Side-chain replacements in a minibinder against a cupin type-2 domain-containing protein

The binder covers a patch of this cupin type-2 domain-containing protein made from a strand and loop near the N-terminus and a loop near the C-terminus. The surface is rich in charged side chains, and the 70-residue minibinder meets it with its second and third helices.

Target sequence: MTQHKEVKKEWGKEEWITNRDYCGKKLTLNKGFRCSMHYHKNKDETFYILKGRVLMETNNEKRIMLPGDSILITPNTKHRFTGLEDSEIMEFSTHHEDSDSYRDELSGKVDLDKLDLK

Starting binder sequence: QSARFKRSLAKIQALAKSGTNNQLINAADDHQEQLSYLEGYTPAEKAEEEEGYRELRAAVAAVLKRRKAQ

Predicted starting complex, target first:
Amino acid sequence: MTQHKEVKKEWGKEEWITNRDYCGKKLTLNKGFRCSMHYHKNKDETFYILKGRVLMETNNEKRIMLPGDSILITPNTKHRFTGLEDSEIMEFSTHHEDSDSYRDELSGKVDLDKLDLK
Amino acid sequence: QSARFKRSLAKIQALAKSGTNNQLINAADDHQEQLSYLEGYTPAEKAEEEEGYRELRAAVAAVLKRRKAQ
Repeated sequence: MTQHKEVKKEWGKEEWITNRDYCGKKLTLNKGFRCSMHYHKNKDETFYILKGRVLMETNNEKRIMLPGDSILITPNTKHRFTGLEDSEIMEFSTHHEDSDSYRDELSGKVDLDKLDLK
Repeated sequence: QSARFKRSLAKIQALAKSGTNNQLINAADDHQEQLSYLEGYTPAEKAEEEEGYRELRAAVAAVLKRRKAQ
């Protein structure tokens, strides 16, 4: 049964388009907000930036991503995205389960002026 | 505060004693997700539920802060 649902987040929202053996989500990421730094043990995913400006942190690296950019996040890779502008991201992945997410911090607002973008 | 809030708070209090950080965070997220399904609520009722959610987040944040300091 196909489930198109919205999941509210502190940083914006997720629109789940499909979640079968493959998963498609559209993420709305508000300027000045970030998700938790987290990883998945099973999920293999690619983020594709539709709109805006996103700081993507992966393990020990950071990258500013613009519309048309993509990044592969393999299992066990810690990652966190931060909206430098109001942004929209497509997520393409293997099957998603909430229990497959591992994190030690809450998501929320961040002061963009204090980010180290160098 | 609603019965929904009281159940979530009790779960968070129990997880503060014996749960992981991930379980604590998921309990707050699960509560927020439940709020996404509220229908027929007045603006005042929605505001009360949001305030409760803020309190639950603060409780989780406090536990995470204490654990980090230990």

All structures and binding effects here are a prediction model's plausible guesses, and none has been measured. Each variant carries replacements in the binder and is compared with the baseline, the best design up to that point.

The first variant changes glutamine 32 to aspartate, tyrosine 37 to glutamate and leucine 64 to phenylalanine, and our model estimates that this diminishes binding. In the baseline, Gln32 touches target Lys8 and hydrogen-bonds to target Glu10, while the binder's Tyr37 and Leu64 only graze the surface. The variant has no reliable placement, so no single replacement can be blamed.

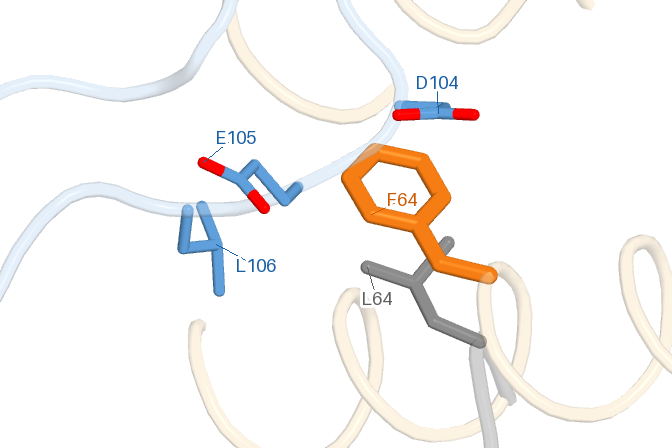
Leucine 64 to phenylalanine near target Asp104, Glu105 and Leu106, with the old side chain gray, the new one orange and target residues blue. Each close-up shows one of several predicted models, with close polar atoms joined by dashes; the description keeps to bonds found in a majority of the models.

Per the model, binding after changing glutamine 32 to leucine moves sharply upward. This second-helix position gives up its hydrogen bond to target Glu10 and now lies against target Lys9 as well as Lys8. Leucine probably suits the hydrocarbon stems of these lysines. Contacts also adjust elsewhere, with binder Glu33 settling against target Val7. This variant becomes the baseline.

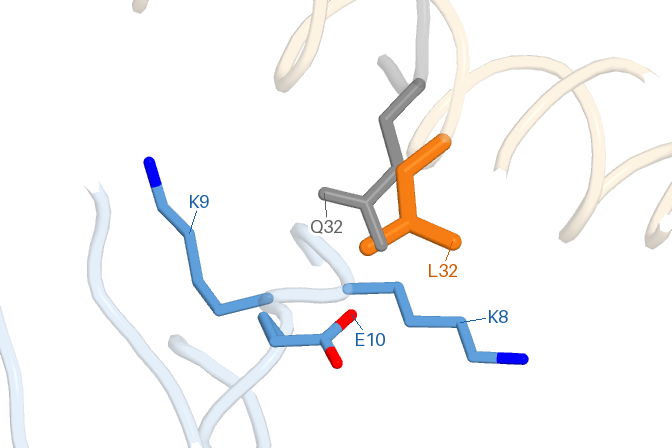
Glutamine 32 to leucine beside target Lys8, Lys9 and Glu10.

Alanine 61 to lysine is worth a look, because it is predicted to impair binding. This third-helix alanine only brushes target Leu106, whereas lysine rests against it. The added contact does not explain the loss, and alanine stays.

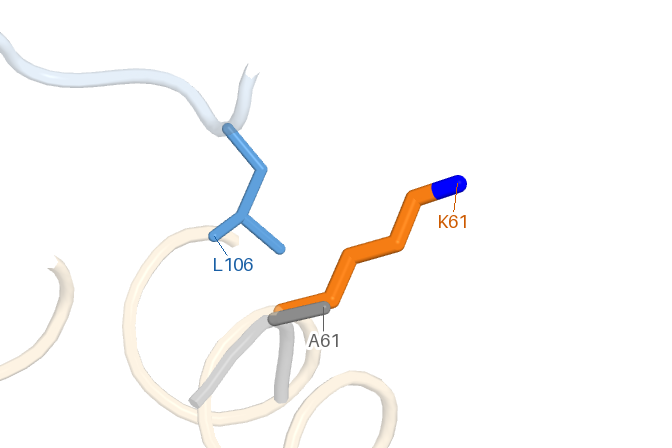
Alanine 61 to lysine beside target Leu106.

For arginine 57 to isoleucine, the computed consequence is that binding worsens greatly. From the third helix, arginine lies against target Glu10 and Leu106 and hydrogen-bonds to the backbone of target Ser107. Isoleucine keeps only the Leu106 contact, which suggests that arginine's reach and polar tip help join the two target loops.

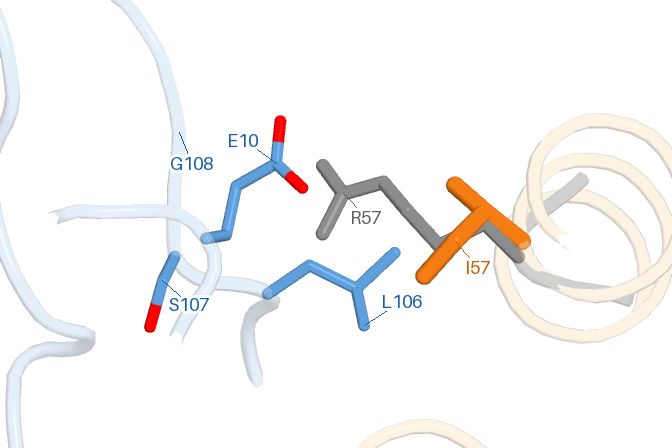
Arginine 57 to isoleucine with target Glu10, Leu106, Ser107 and Gly108.

Our model estimates that changing glutamate 33 to aspartate, valine 60 to leucine and leucine 64 to aspartate greatly diminishes binding. The original residues touch target Val7, Leu106 and Glu105, respectively. Aspartate near Glu105 could be repelled, but the model finds no convincing complex and the three effects cannot be separated.

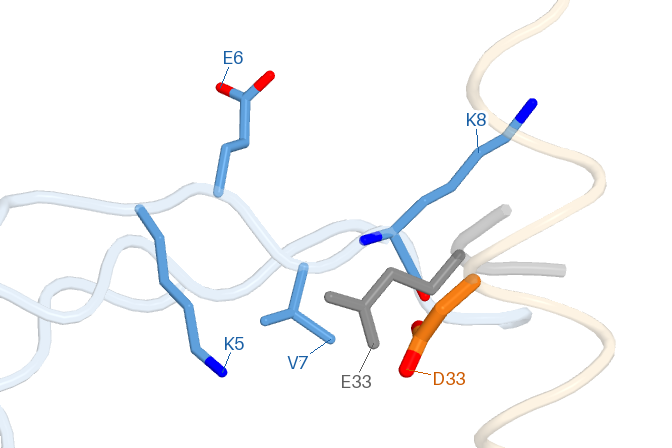
Glutamate 33 to aspartate near target Lys5 through Lys8, with the variant overlaid on the earlier pose.

After changing asparagine 22 to phenylalanine, tyrosine 53 to phenylalanine and arginine 54 to leucine, modelled binding moves steeply downward. In the baseline, Asn22 hydrogen-bonds to target Arg103 and the target backbone at Asp98 and Ser101. Binder Tyr53 and Arg54 hold target Glu10 by a hydrogen bond and a salt bridge. The nonpolar replacements cannot supply these bonds, which may be why the variant's placement is uncertain.

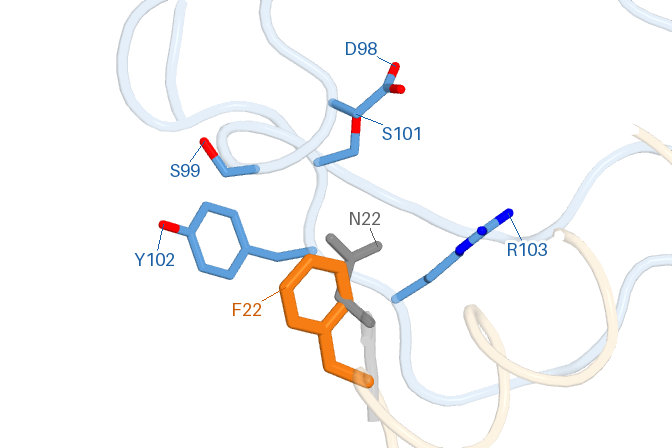
Asparagine 22 to phenylalanine near target Asp98, Ser101 and Arg103.

The combination of isoleucine 25 to valine, aspartate 29 to tryptophan and tyrosine 53 to histidine merits a look, because it is expected to impair binding severely. Binder Ile25 normally rests on the target's C-terminal loop, binder Asp29 forms salt bridges with target Lys9 and Arg103, and the tyrosine bonds to target Glu10. Trading a charge for a bulky ring is one possible cause, but no dependable structure emerges to check it.

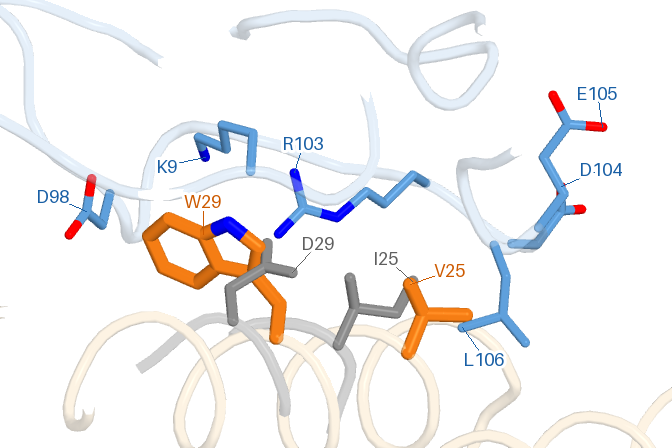
Isoleucine 25 to valine and aspartate 29 to tryptophan near target Lys9, Asp98 and Arg103 through Leu106.

For tyrosine 53 to phenylalanine alone, the predicted consequence is much weaker binding. The ring touches target Glu10 but lacks the hydroxyl that bonded to it. The salt bridge to that glutamate also passes from binder Arg54 to binder Arg57. The hydroxyl thus appears important, perhaps because it holds the glutamate in position.

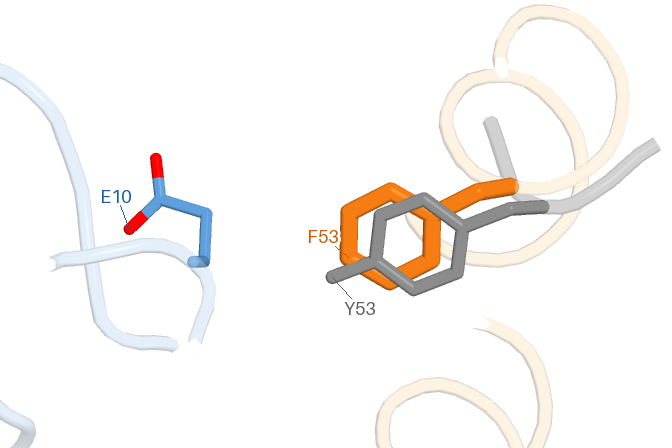
Tyrosine 53 to phenylalanine beside target Glu10.

Our model estimates that changing asparagine 21 to serine, glutamate 33 to aspartate and glutamate 39 to tyrosine boosts binding. Serine rests against target Asp104, where asparagine made a hydrogen bond. The shorter aspartate keeps the contact with target Val7 and adds a hydrogen bond to the backbone of target Lys8. Position 39, in a binder loop, has no lasting contact before or after. The new bond may help, although no variant isolates it. All three replacements enter the baseline.

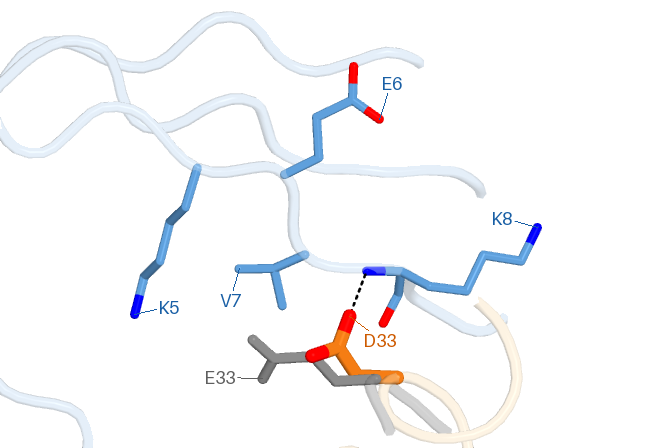
Glutamate 33 to aspartate beside target Lys5, Glu6, Val7 and Lys8.

Per the model, binding after changing lysine 65 to glutamate moves neither up nor down to any clear degree. Neither side chain engages the target steadily from this third-helix position, which likely explains why reversing the charge matters so little. The baseline keeps lysine.

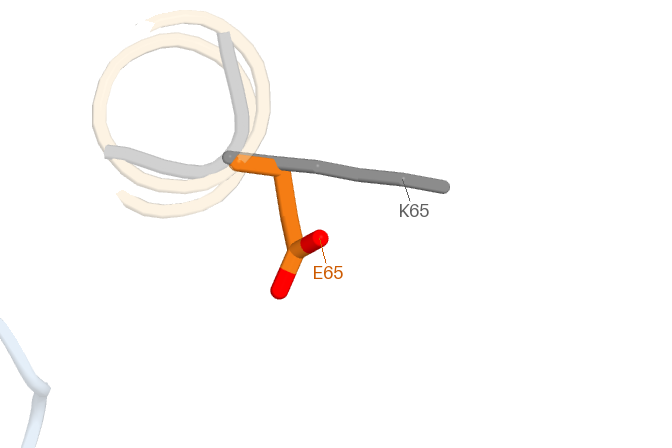
Lysine 65 to glutamate, with no target residue close enough to draw.

Arginine 57 to glutamate deserves a look, because it greatly impairs predicted binding. Arginine's contacts with target Glu10, Leu106 and Ser107 vanish, and a negative charge now sits near Glu10. Repulsion probably adds to the cost of removing arginine, already seen with isoleucine.

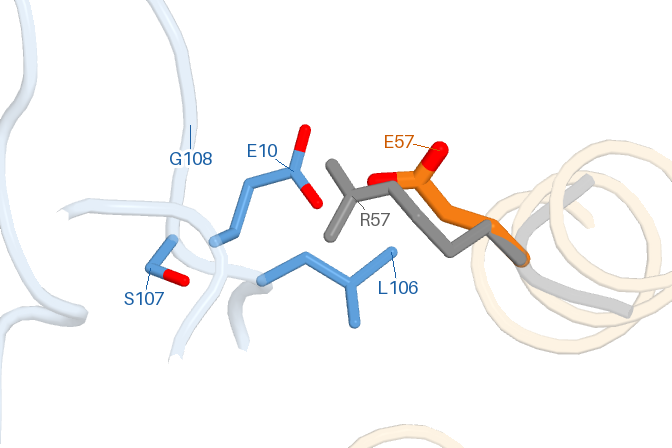
Arginine 57 to glutamate with target Glu10, Leu106, Ser107 and Gly108.

For asparagine 22 to histidine, isoleucine 25 to leucine and tyrosine 53 to histidine together, the computed result is far weaker binding. In the baseline, the first two fit against the target loop around Arg103 and the tyrosine bonds to target Glu10. The variant cannot be placed with confidence. Histidine can form hydrogen bonds and leucine is an isomer of isoleucine, so exact shape may matter at one or more of these sites.

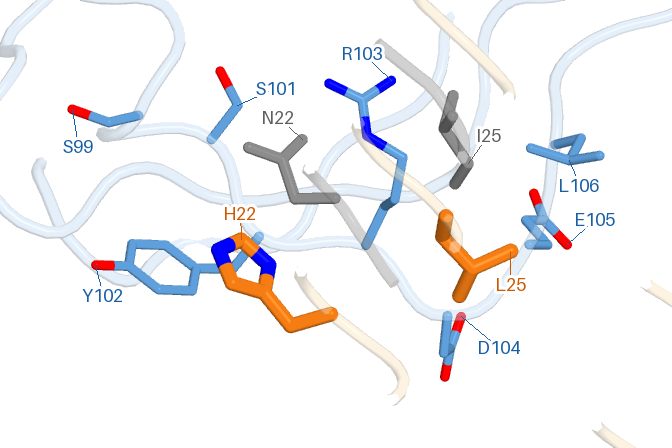
Isoleucine 25 to leucine and asparagine 22 to histidine near target Ser99 and Ser101 through Leu106.

Our model estimates that changing aspartate 29 to glutamine strongly diminishes binding. The salt bridges from this second-helix position to target Lys9 and Arg103 disappear. The binder shifts, and glutamine instead leans on target Arg103 and hydrogen-bonds to target Ser107. These neutral contacts seem a poor substitute for a negative charge between basic side chains.

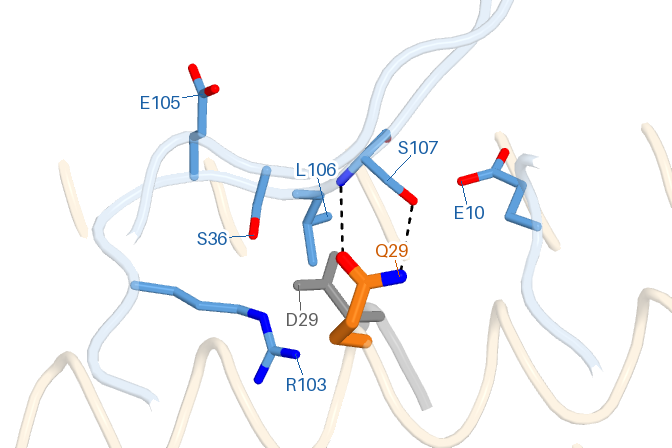
Aspartate 29 to glutamine near target Glu10, Arg103, Leu106 and Ser107, with the old binder overlaid on the new pose.

After changing asparagine 26 to glutamine, modelled binding moves upward. This second-helix residue keeps its hydrogen bond to target Arg103 and now also lies against target Asp98. The extra methylene plausibly adds reach while preserving the amide chemistry. The replacement joins the baseline.

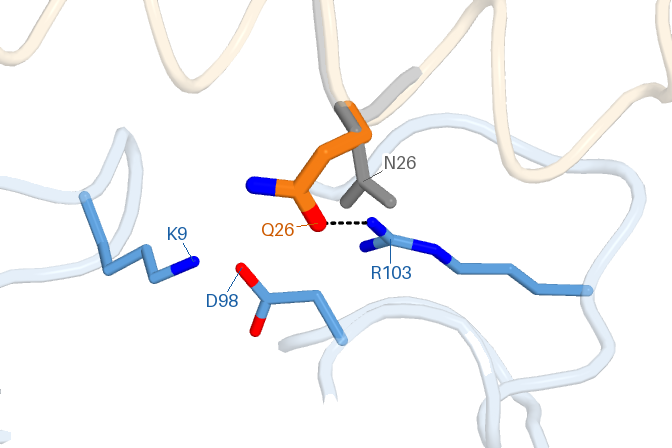
Asparagine 26 to glutamine with target Lys9, Asp98 and Arg103.

The set of serine 21 to arginine, aspartate 33 to proline and arginine 57 to valine is worth a look, because it is predicted to impair binding heavily. The baseline residues touch target Asp104, the target strand and both target loops, respectively, while the variant has no trustworthy bound structure. Losing binder Arg57 is costly in earlier variants, and proline may distort the second helix, but each replacement's share is unknown.

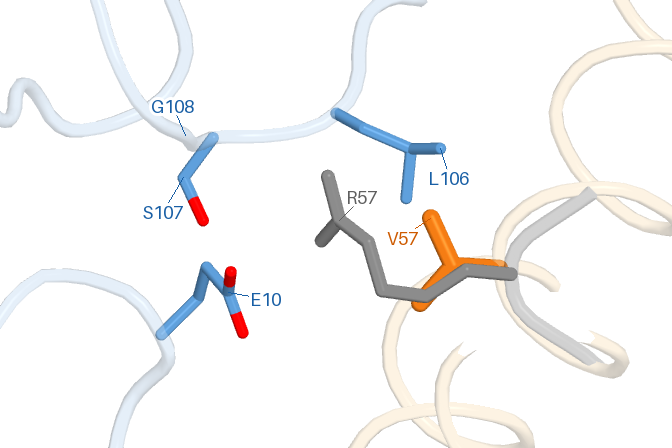
Arginine 57 to valine near target Glu10, Leu106, Ser107 and Gly108, with the variant overlaid on the earlier pose.

For leucine 32 to tyrosine, tyrosine 53 to valine and leucine 64 to phenylalanine, the expected consequence is much poorer binding. In the baseline, Leu32 nestles against target Lys8, Lys9 and Glu10, and binder Leu64 against target Asp104 and Glu105. Larger rings may fit badly there, and valine cannot make tyrosine's hydrogen bond to target Glu10. With no reliable complex, these reasons remain tentative.

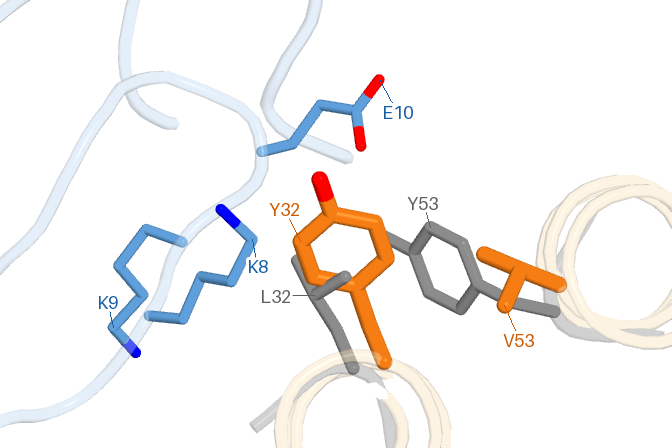
Leucine 32 to tyrosine and tyrosine 53 to valine beside target Lys8, Lys9 and Glu10.

The best design overall carries asparagine 21 to serine, asparagine 26 to glutamine, glutamine 32 to leucine, glutamate 33 to aspartate and glutamate 39 to tyrosine. It is predicted to bind far better than the starting design, with a confidently modelled interface.

Final binder sequence: QSARFKRSLAKIQALAKSGTSNQLIQAADDHLDQLSYLYGYTPAEKAEEEEGYRELRAAVAAVLKRRKAQ

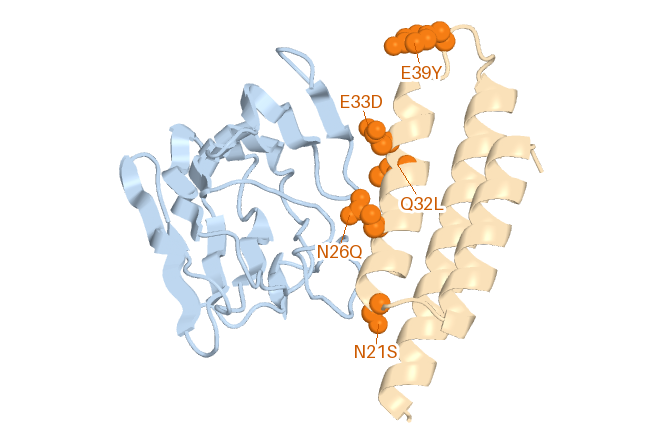
The final complex, with the target pale blue, the binder pale orange and side chains that differ from the start as orange spheres.

On the binder's second helix, the predictions favor leucine at 32 against the target's lysines, a negative charge at 29 between target Lys9 and Arg103, and the longer amide, glutamine, at 26. They also support a small hydrogen-bonding amide at 22, isoleucine at 25, serine at 21 and aspartate at 33, although these positions are tested only in combinations.

On the third helix, they favor tyrosine at 53 and arginine at 57 around target Glu10. Binder Arg54 adds a salt bridge there, and binder Val60 and Leu64 cover the target's C-terminal loop, though none of the three is tested alone. The changes to avoid, by these predictions, are neutralizing 29, removing the hydroxyl at 53, putting a short nonpolar or acidic side chain at 57, and placing lysine at 61.